The starting design is a nanobody modelled against a sequence annotated as recombinase RecA from Ursidibacter maritimus, possibly just one domain of it. All structures and binding effects here are computed predictions, with no experimental measurement behind them.

Starting design: QVQLVETGGGLVQPGGSLRLSCAASGFNVIPPMMGWARQVPGKGLEWVSYILLSGKIYYQDSVKGRFTISRDNAKSTVYLQMNSLKPEDTAVYYCATLALDRDTLLLQYSWGQGTQVTVSS

Target: MKKFLTVFALTAGFSANVMAADFPKVCEEYFELAAEWLEKSGQQGEVQKAALDVIKQQFAEVPKDAQEEACKQALVEIKKALGK

Co-folded model of the target and the binder:
């Protein structure tokens, strides 16, 4: 059921403006590390880009203060996983 | 895979109370946000309340003083105590979380399947 609720993410994201959404700076850093993490998971190119675009589009719907809190926590954990 | 299970909805008379619960699983750390949104008939989805890891709490103006959000981090559960319910509170209430997925280590924004709250005489 949860996966069905996320299936509609692509319609409004047709333009490049979805990719340029204004996220907190800590979230831009998180997204850079997320791309690195996806690359280390073996899949490359369009699959990685599409997955990250979906995450960013869903993320834009989250309140800004929640975005910042989540990105701060996620950075700690993903840096550990990446050995940074 | 983050999973959310909502309980506590039902039919209640105006002035009554309900307590919603949402149990979450599938993440490595305490979620940075857990909260409640609702789908009011004839309207879009709106945030009701959420609680951040920092302890910051948001309430929609229409529910301030009547609703109280809380979380039990040991159980990974968020609660919404709804008092002094009004007919305009009638909606499907969805639990939502933003959390690191345990399997992917990526942030995942997840919703439950919803629980109906009906306030009617």
């Amino acid at each position: 059921m949860k996966k069905f609720l996320t299936v509609f993410a692509l319609t409004a994201g047709f333009s490049a403006n979805v990719m340029a959404a204004d996220f907190p700076k800590v979230c831009e850093e998180y997204f850079e590390l997320a791309a690195e993490w996806l690359e280390k998971s073996g899949q490359q190119g369009e699959v990685q880009k599409a997955a990250l675009d979906v995450i960013k589009q869903q993320f834009a719907e989250v309140p800004k203060d929640a975005q910042e809190e989540a990105c701060k926590q996620a950075l700690v954990e993903i840096k550990k996983a990446l050995g940074k | 895979q983050v999973q959310l299970v909502e309980t506590g909805g039902g039919l209640v008379q105006p002035g009554g109370s309900l307590r919603l619960s949402c149990a979450a699983s599938g993440f490595n750390v305490i979620p940075p946000m857990m909260g409640w949104a609702r789908q009011v008939p004839g309207k879009g989805l709106e945030w009701v309340s959420y609680i951040l890891l920092s302890g910051k709490i948001y309430y929609q103006d229409s529910v301030k003083g009547r609703f109280t959000i809380s979380r039990d981090n040991a159980k990974s559960t968020v609660y919404l105590q709804m008092n002094s319910l009004k007919p305009e509170d009638t909606a499907v209430y969805y639990c939502a979380t933003l959390a690191l997925d345990r399997d992917t280590l990526l942030l995942q924004y997840s919703w439950g399947q919803g629980t109906q709250v009906t306030v009617s005489s």

Numbering runs sequentially along each chain, without an antibody scheme. The binder's CDR1 rests against the target helix bearing Glu69 and Gln73, while CDR2 meets the stretch from Pro63 to Glu69. The leucine-rich CDR3 lies across a helical surface that includes target Tyr30, Trp37, Ile55 and Phe59. This design is our first running best.

## Round 1: Moving a ring

What happens when Y50L/L52F relocates an aromatic ring within CDR2?

Prediction: The pair is expected to impair binding. Leu50 cannot make Tyr50's hydrogen bond to target Asp65, Phe52 trades target Asp65 for Ala70, and the pose shifts. Either the missing hydroxyl or the added bulk could be responsible.

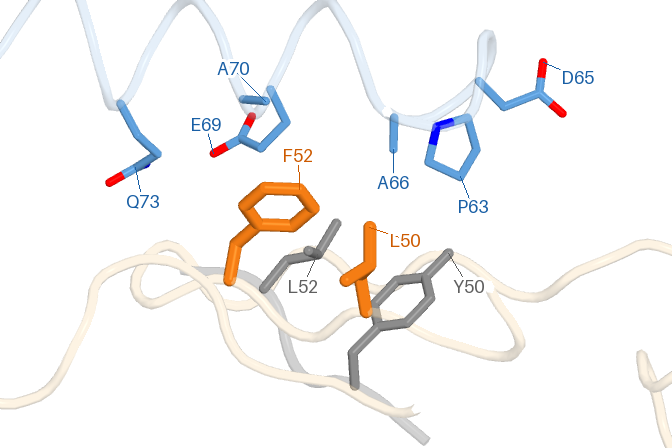
Y50L/L52F near target Pro63, Asp65 and Glu69, with old side chains gray, new ones orange and target residues blue. Here and below, any dashes link polar atoms that lie close in one sampled model; a bond that most other predictions lack is treated as absent in the text.

## Round 2: Glycine in CDR2

Does removing a side chain with L53G matter?

Prediction: Computed affinity hardly changes, so Leu53 stays. It only grazes target Glu69 and Gln73, which suggests there is little to lose. Gly53 gains a backbone hydrogen bond to Glu69, without a net benefit.

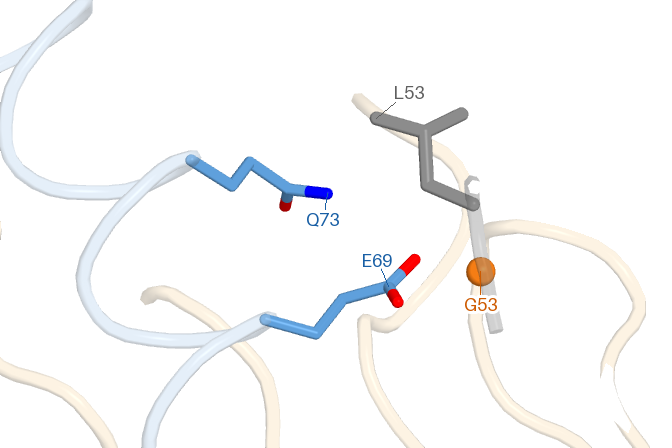
L53G beside target Glu69 and Gln73.

## Round 3: Tryptophan in CDR3

How does the bulkier L106W fare?

Prediction: It is disfavored by the calculation. Trp106 keeps target Ala34, Leu38 and Ile55 and reaches the target's Leu52, but gives up Trp37. A broad, rigid ring may fit these helices less well than leucine.

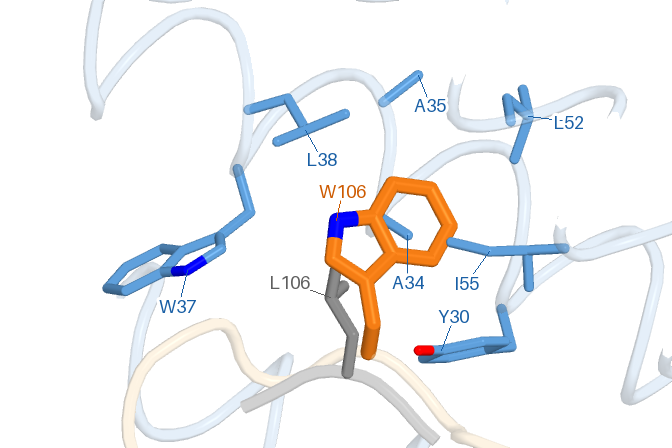
L106W among target Ala34, Trp37, Leu38, Leu52 and Ile55.

## Round 4: Shifting a branch

What about L106I, which changes shape at the same size?

Prediction: Modelled binding stays about level, and Leu106 is retained. Ile106 touches target Ala34 and Leu38 but loses Trp37 and Ile55. Hydrophobic volume may count for more here than the exact partners.

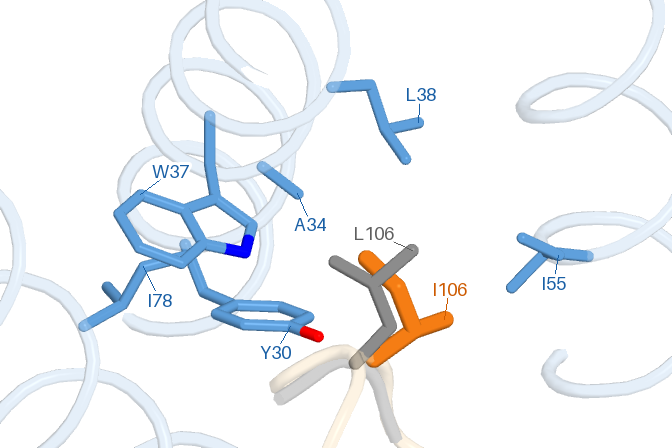
L106I with target Ala34, Trp37, Leu38 and Ile55.

## Round 5: A ring and a charge

What follows when L100F/L107D replaces two CDR3 leucines?

Prediction: Computed affinity falls sharply, and the binder can no longer be placed reliably. In the running best, Leu100 lies against target Ala74 and Glu77, while Leu107 nestles among Tyr30, Phe59, Ala70, Cys71 and Ala74. Burying aspartate's charge there is the likely problem, though neither mutation is tested alone.

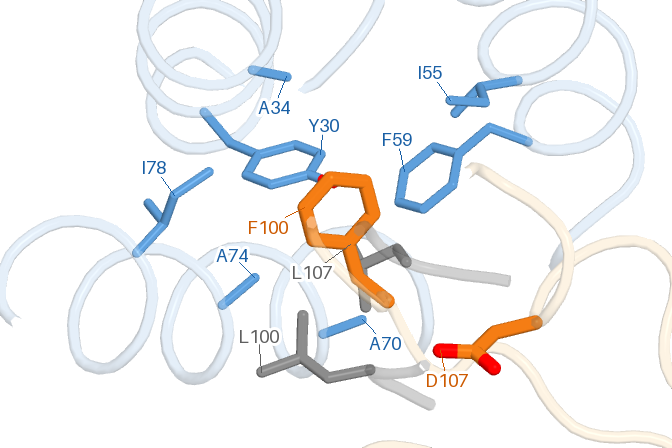
L100F/L107D laid onto the earlier pose, near target Tyr30, Phe59, Ala70 and Ala74.

## Round 6: Two valines

And if L100V/L106V shortens two CDR3 side chains?

Prediction: The calculation disfavors the pair. Val100 keeps target Ala74 but loses Glu77, and Val106 retains only Ile55. Valine probably lacks the reach needed at one or both positions.

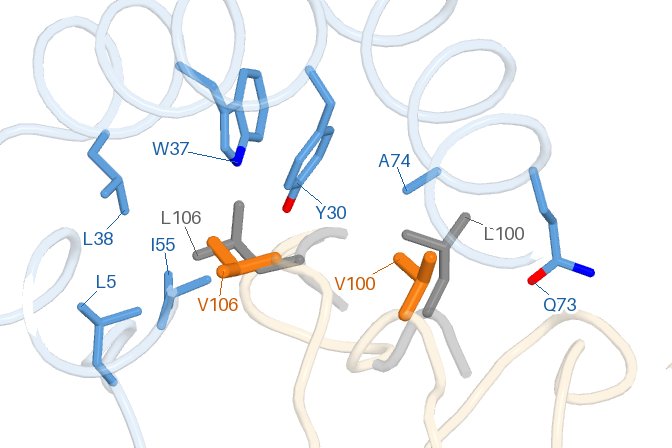
L100V/L106V near target Trp37, Leu38, Ile55 and Ala74.

## Round 7: An amide in CDR1

What does replacing proline through P32N do?

Prediction: It is predicted to improve binding and joins the running best. Asn32 preserves the packing against target Glu69 and Ala70 and hydrogen-bonds to Gln73, which loses its bond to the binder's Ile30 backbone. Binder Leu105 also gains contacts with target Tyr30 and Ile78. Pairing two amides plausibly suits this polar spot.

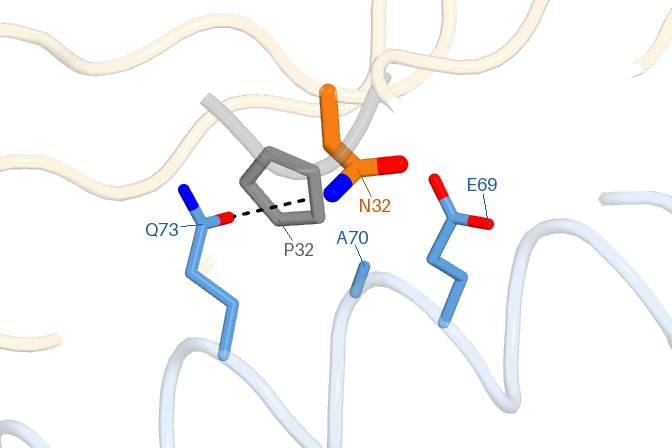
P32N beside target Glu69, Ala70 and Gln73.

## Round 8: Similar side chains

How do the conservative CDR3 mutations T104S/L105M compare?

Prediction: Expected binding is essentially unchanged, and neither is kept. Ser104 loses the backbone hydrogen bond to target Trp37, while Met105 reproduces leucine's contacts with Tyr30, Trp37, Glu77 and Ile78. Methionine appears able to cover the same surface.

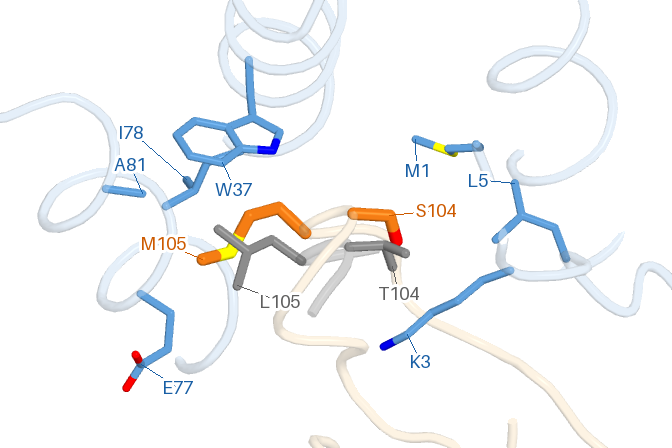
T104S/L105M near target Trp37, Glu77 and Ile78.

## Round 9: Trimming two loops

Suppose we alter CDR2 and CDR3 together with L53G/Y109L?

Prediction: Modelled affinity rises, and both mutations carry forward. Gly53 again bonds through its backbone to target Glu69. Leu109 keeps target Val62 while shedding tyrosine's contacts with the polar Gln58 and Glu61. Round 2 hints that Y109L matters more, but that comparison predates Asn32.

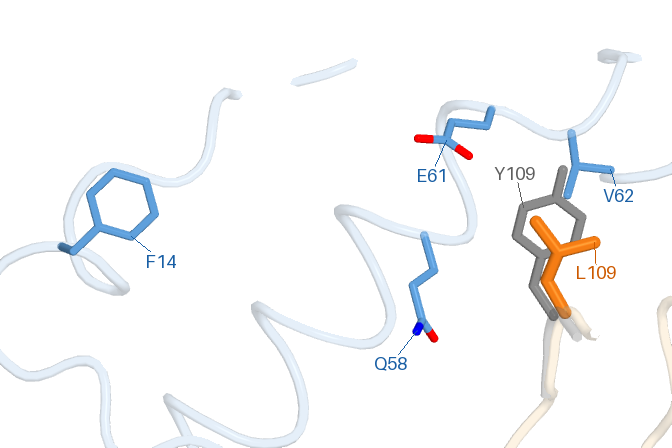
Y109L with target Phe14, Gln58, Glu61 and Val62.

## Round 10: Branched side chains

What comes of I30V/Q108I, in CDR1 and CDR3?

Prediction: The pair is predicted to boost binding and enters the running best. Val30 gives up isoleucine's contacts with target Gln73 and Glu77. Ile108 merely brushes target Ile55, where Gln108 had no stable partner. Binder Met33 gains target Pro63, but the contacts do not readily explain the improvement.

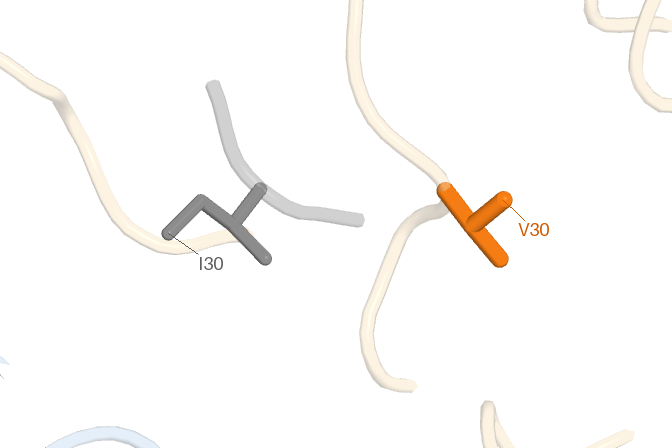
I30V with the old binder laid onto the new pose and no target residue close enough to draw.

## Round 11: One smaller, one larger

Where does M33S/D103W, again in CDR1 and CDR3, take us?

Prediction: It is expected to diminish binding. Ser33 loses methionine's packing against target Pro63 and Ala66, and Trp103 only skims Trp37, as aspartate did. Binder Leu106 also loses target Leu38. The new ring seems not to repay the lost packing.

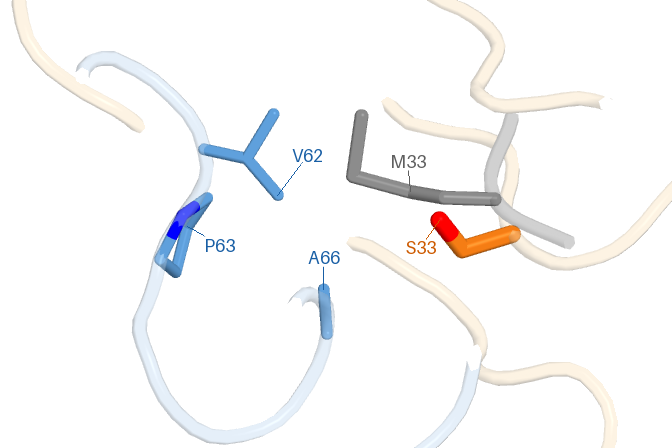
M33S near target Val62, Pro63 and Ala66.

## Round 12: Serine out, serine in

What if S54A/L106S removes a hydroxyl from CDR2 and adds one to CDR3?

Prediction: Computed affinity falls. Target Glu69 loses hydrogen bonds from the binder's Ser54 side chain and Gly53 backbone, and Ser106 no longer packs against target Leu38 and Ile55. Either loss could explain the result.

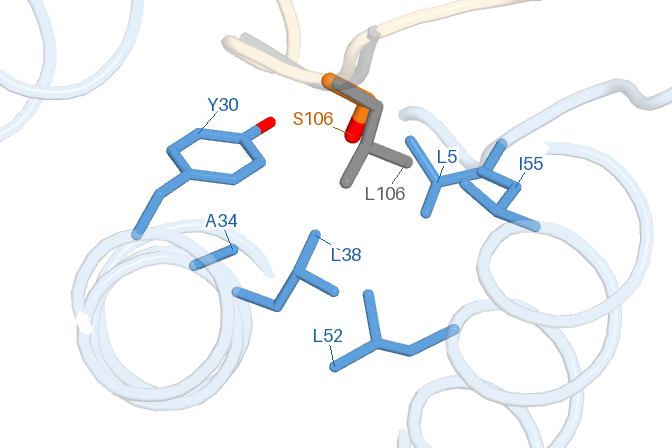
L106S among target Tyr30, Leu38 and Ile55.

## Round 13: Larger side chains

How does enlarging a CDR2 and a CDR3 residue with K56R/I108W play out?

Prediction: The combination is predicted to impair binding. Arg56 keeps the positive charge but loses lysine's salt bridge to target Asp65. Trp108 gains packing against target Phe4, Val7 and Ile55, which either fails to compensate or carries its own cost.

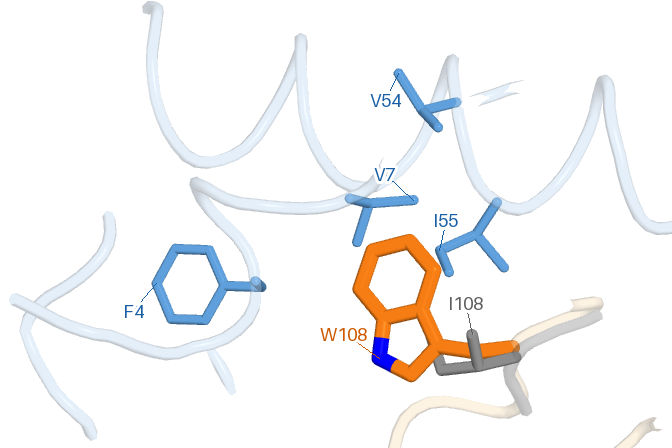
I108W beside target Phe4, Val7, Val54 and Ile55.

## Round 14: Glycine in CDR3

What does L106G do on its own?

Prediction: Modelled affinity drops. Packing against target Leu38 and Ile55 disappears, leaving only a faint touch on Tyr30. This single mutation supports a role for leucine's hydrophobic bulk, though extra loop flexibility may contribute too.

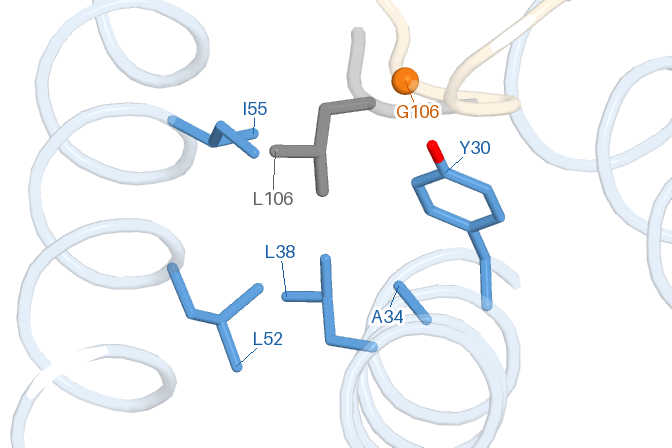
L106G with target Tyr30, Leu38 and Ile55.

## Round 15: Methionine with serine

How does CDR3 respond to L105M/I108S?

Prediction: This pair is disfavored by the calculation. Met105 keeps leucine's contacts and adds target Glu77, Ser108 grazes Gln58 instead of Ile55, and binder Met33 loses target Pro63. Since round 8 tolerates methionine, suspicion falls on Ser108, without proof.

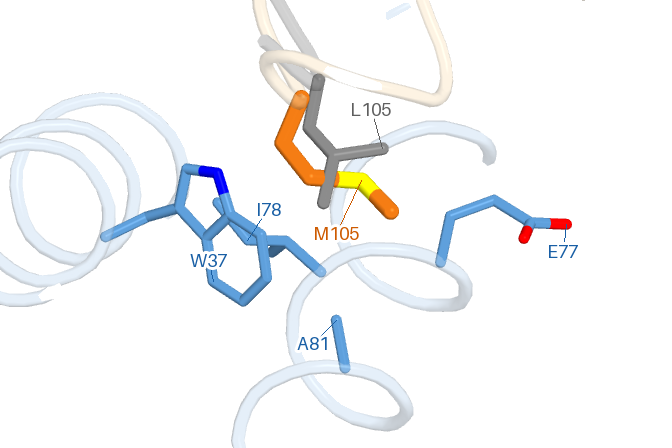
L105M near target Trp37, Glu77, Ile78 and Ala81.

## Round 16: Neighbors in CDR2

What happens when G53R/S54G introduces arginine and moves the glycine along?

Prediction: Computed binding is about the same, so the running best stands. Arg53 exchanges a backbone bond to target Glu69 for packing against Gln73, while Gly54 holds Glu69 through its backbone alone. The gains and losses may offset each other.

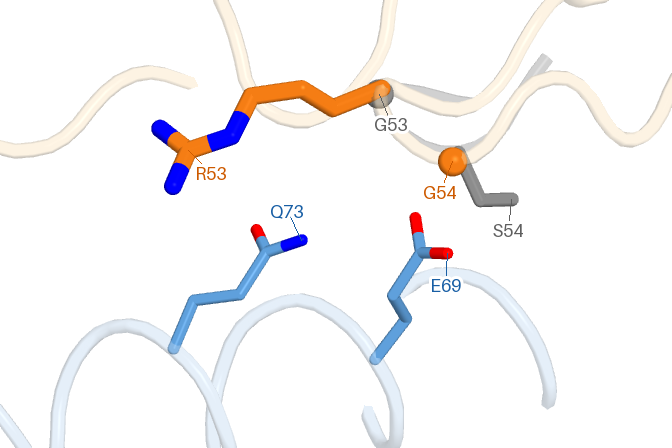
G53R/S54G beside target Glu69 and Gln73.

## What this target wants

The overall best comes from round 10, carries I30V/P32N/L53G/Q108I/Y109L, and is predicted to bind far better than the start, with a confidently modelled interface.

Final design: QVQLVETGGGLVQPGGSLRLSCAASGFNVVPNMMGWARQVPGKGLEWVSYILGSGKIYYQDSVKGRFTISRDNAKSTVYLQMNSLKPEDTAVYYCATLALDRDTLLLILSWGQGTQVTVSS

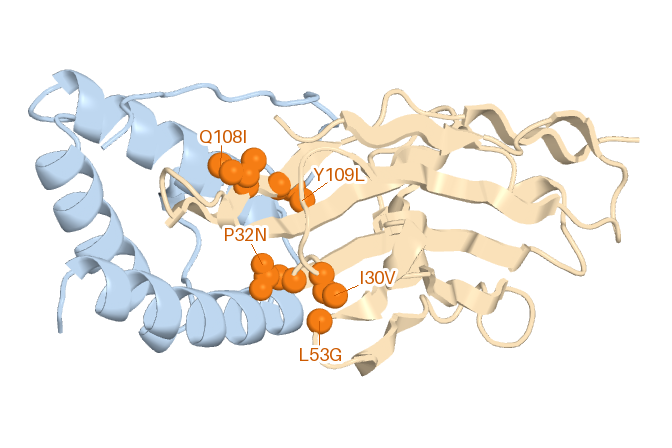
The final complex, with the target pale blue, the binder pale orange and side chains differing from the start as orange spheres.

The predictions favor a hydrophobic CDR3, with Leu107 seated among target Tyr30, Phe59 and Ala74 and supported by binder Leu98, Leu100 and Leu105. Position 106 suits a medium aliphatic side chain, leucine or isoleucine. Ile108 and Leu109 belong to favored pairs, though their separate contributions are unknown.

Around this core, the predictions favor polar partners: binder Asn32 for target Gln73, Tyr50 and Lys56 for target Asp65, and CDR2 backbone bonds to target Glu69, where positions 53 and 54 allow some variety. Binder Met33 and framework Trp47 cover target Pro63.

The calculations argue against tryptophan or glycine at 106. On the weaker evidence of paired mutations, they also discourage a charge at 107, small polar residues at 33, 106 or 108, and giving up the bonds to target Asp65.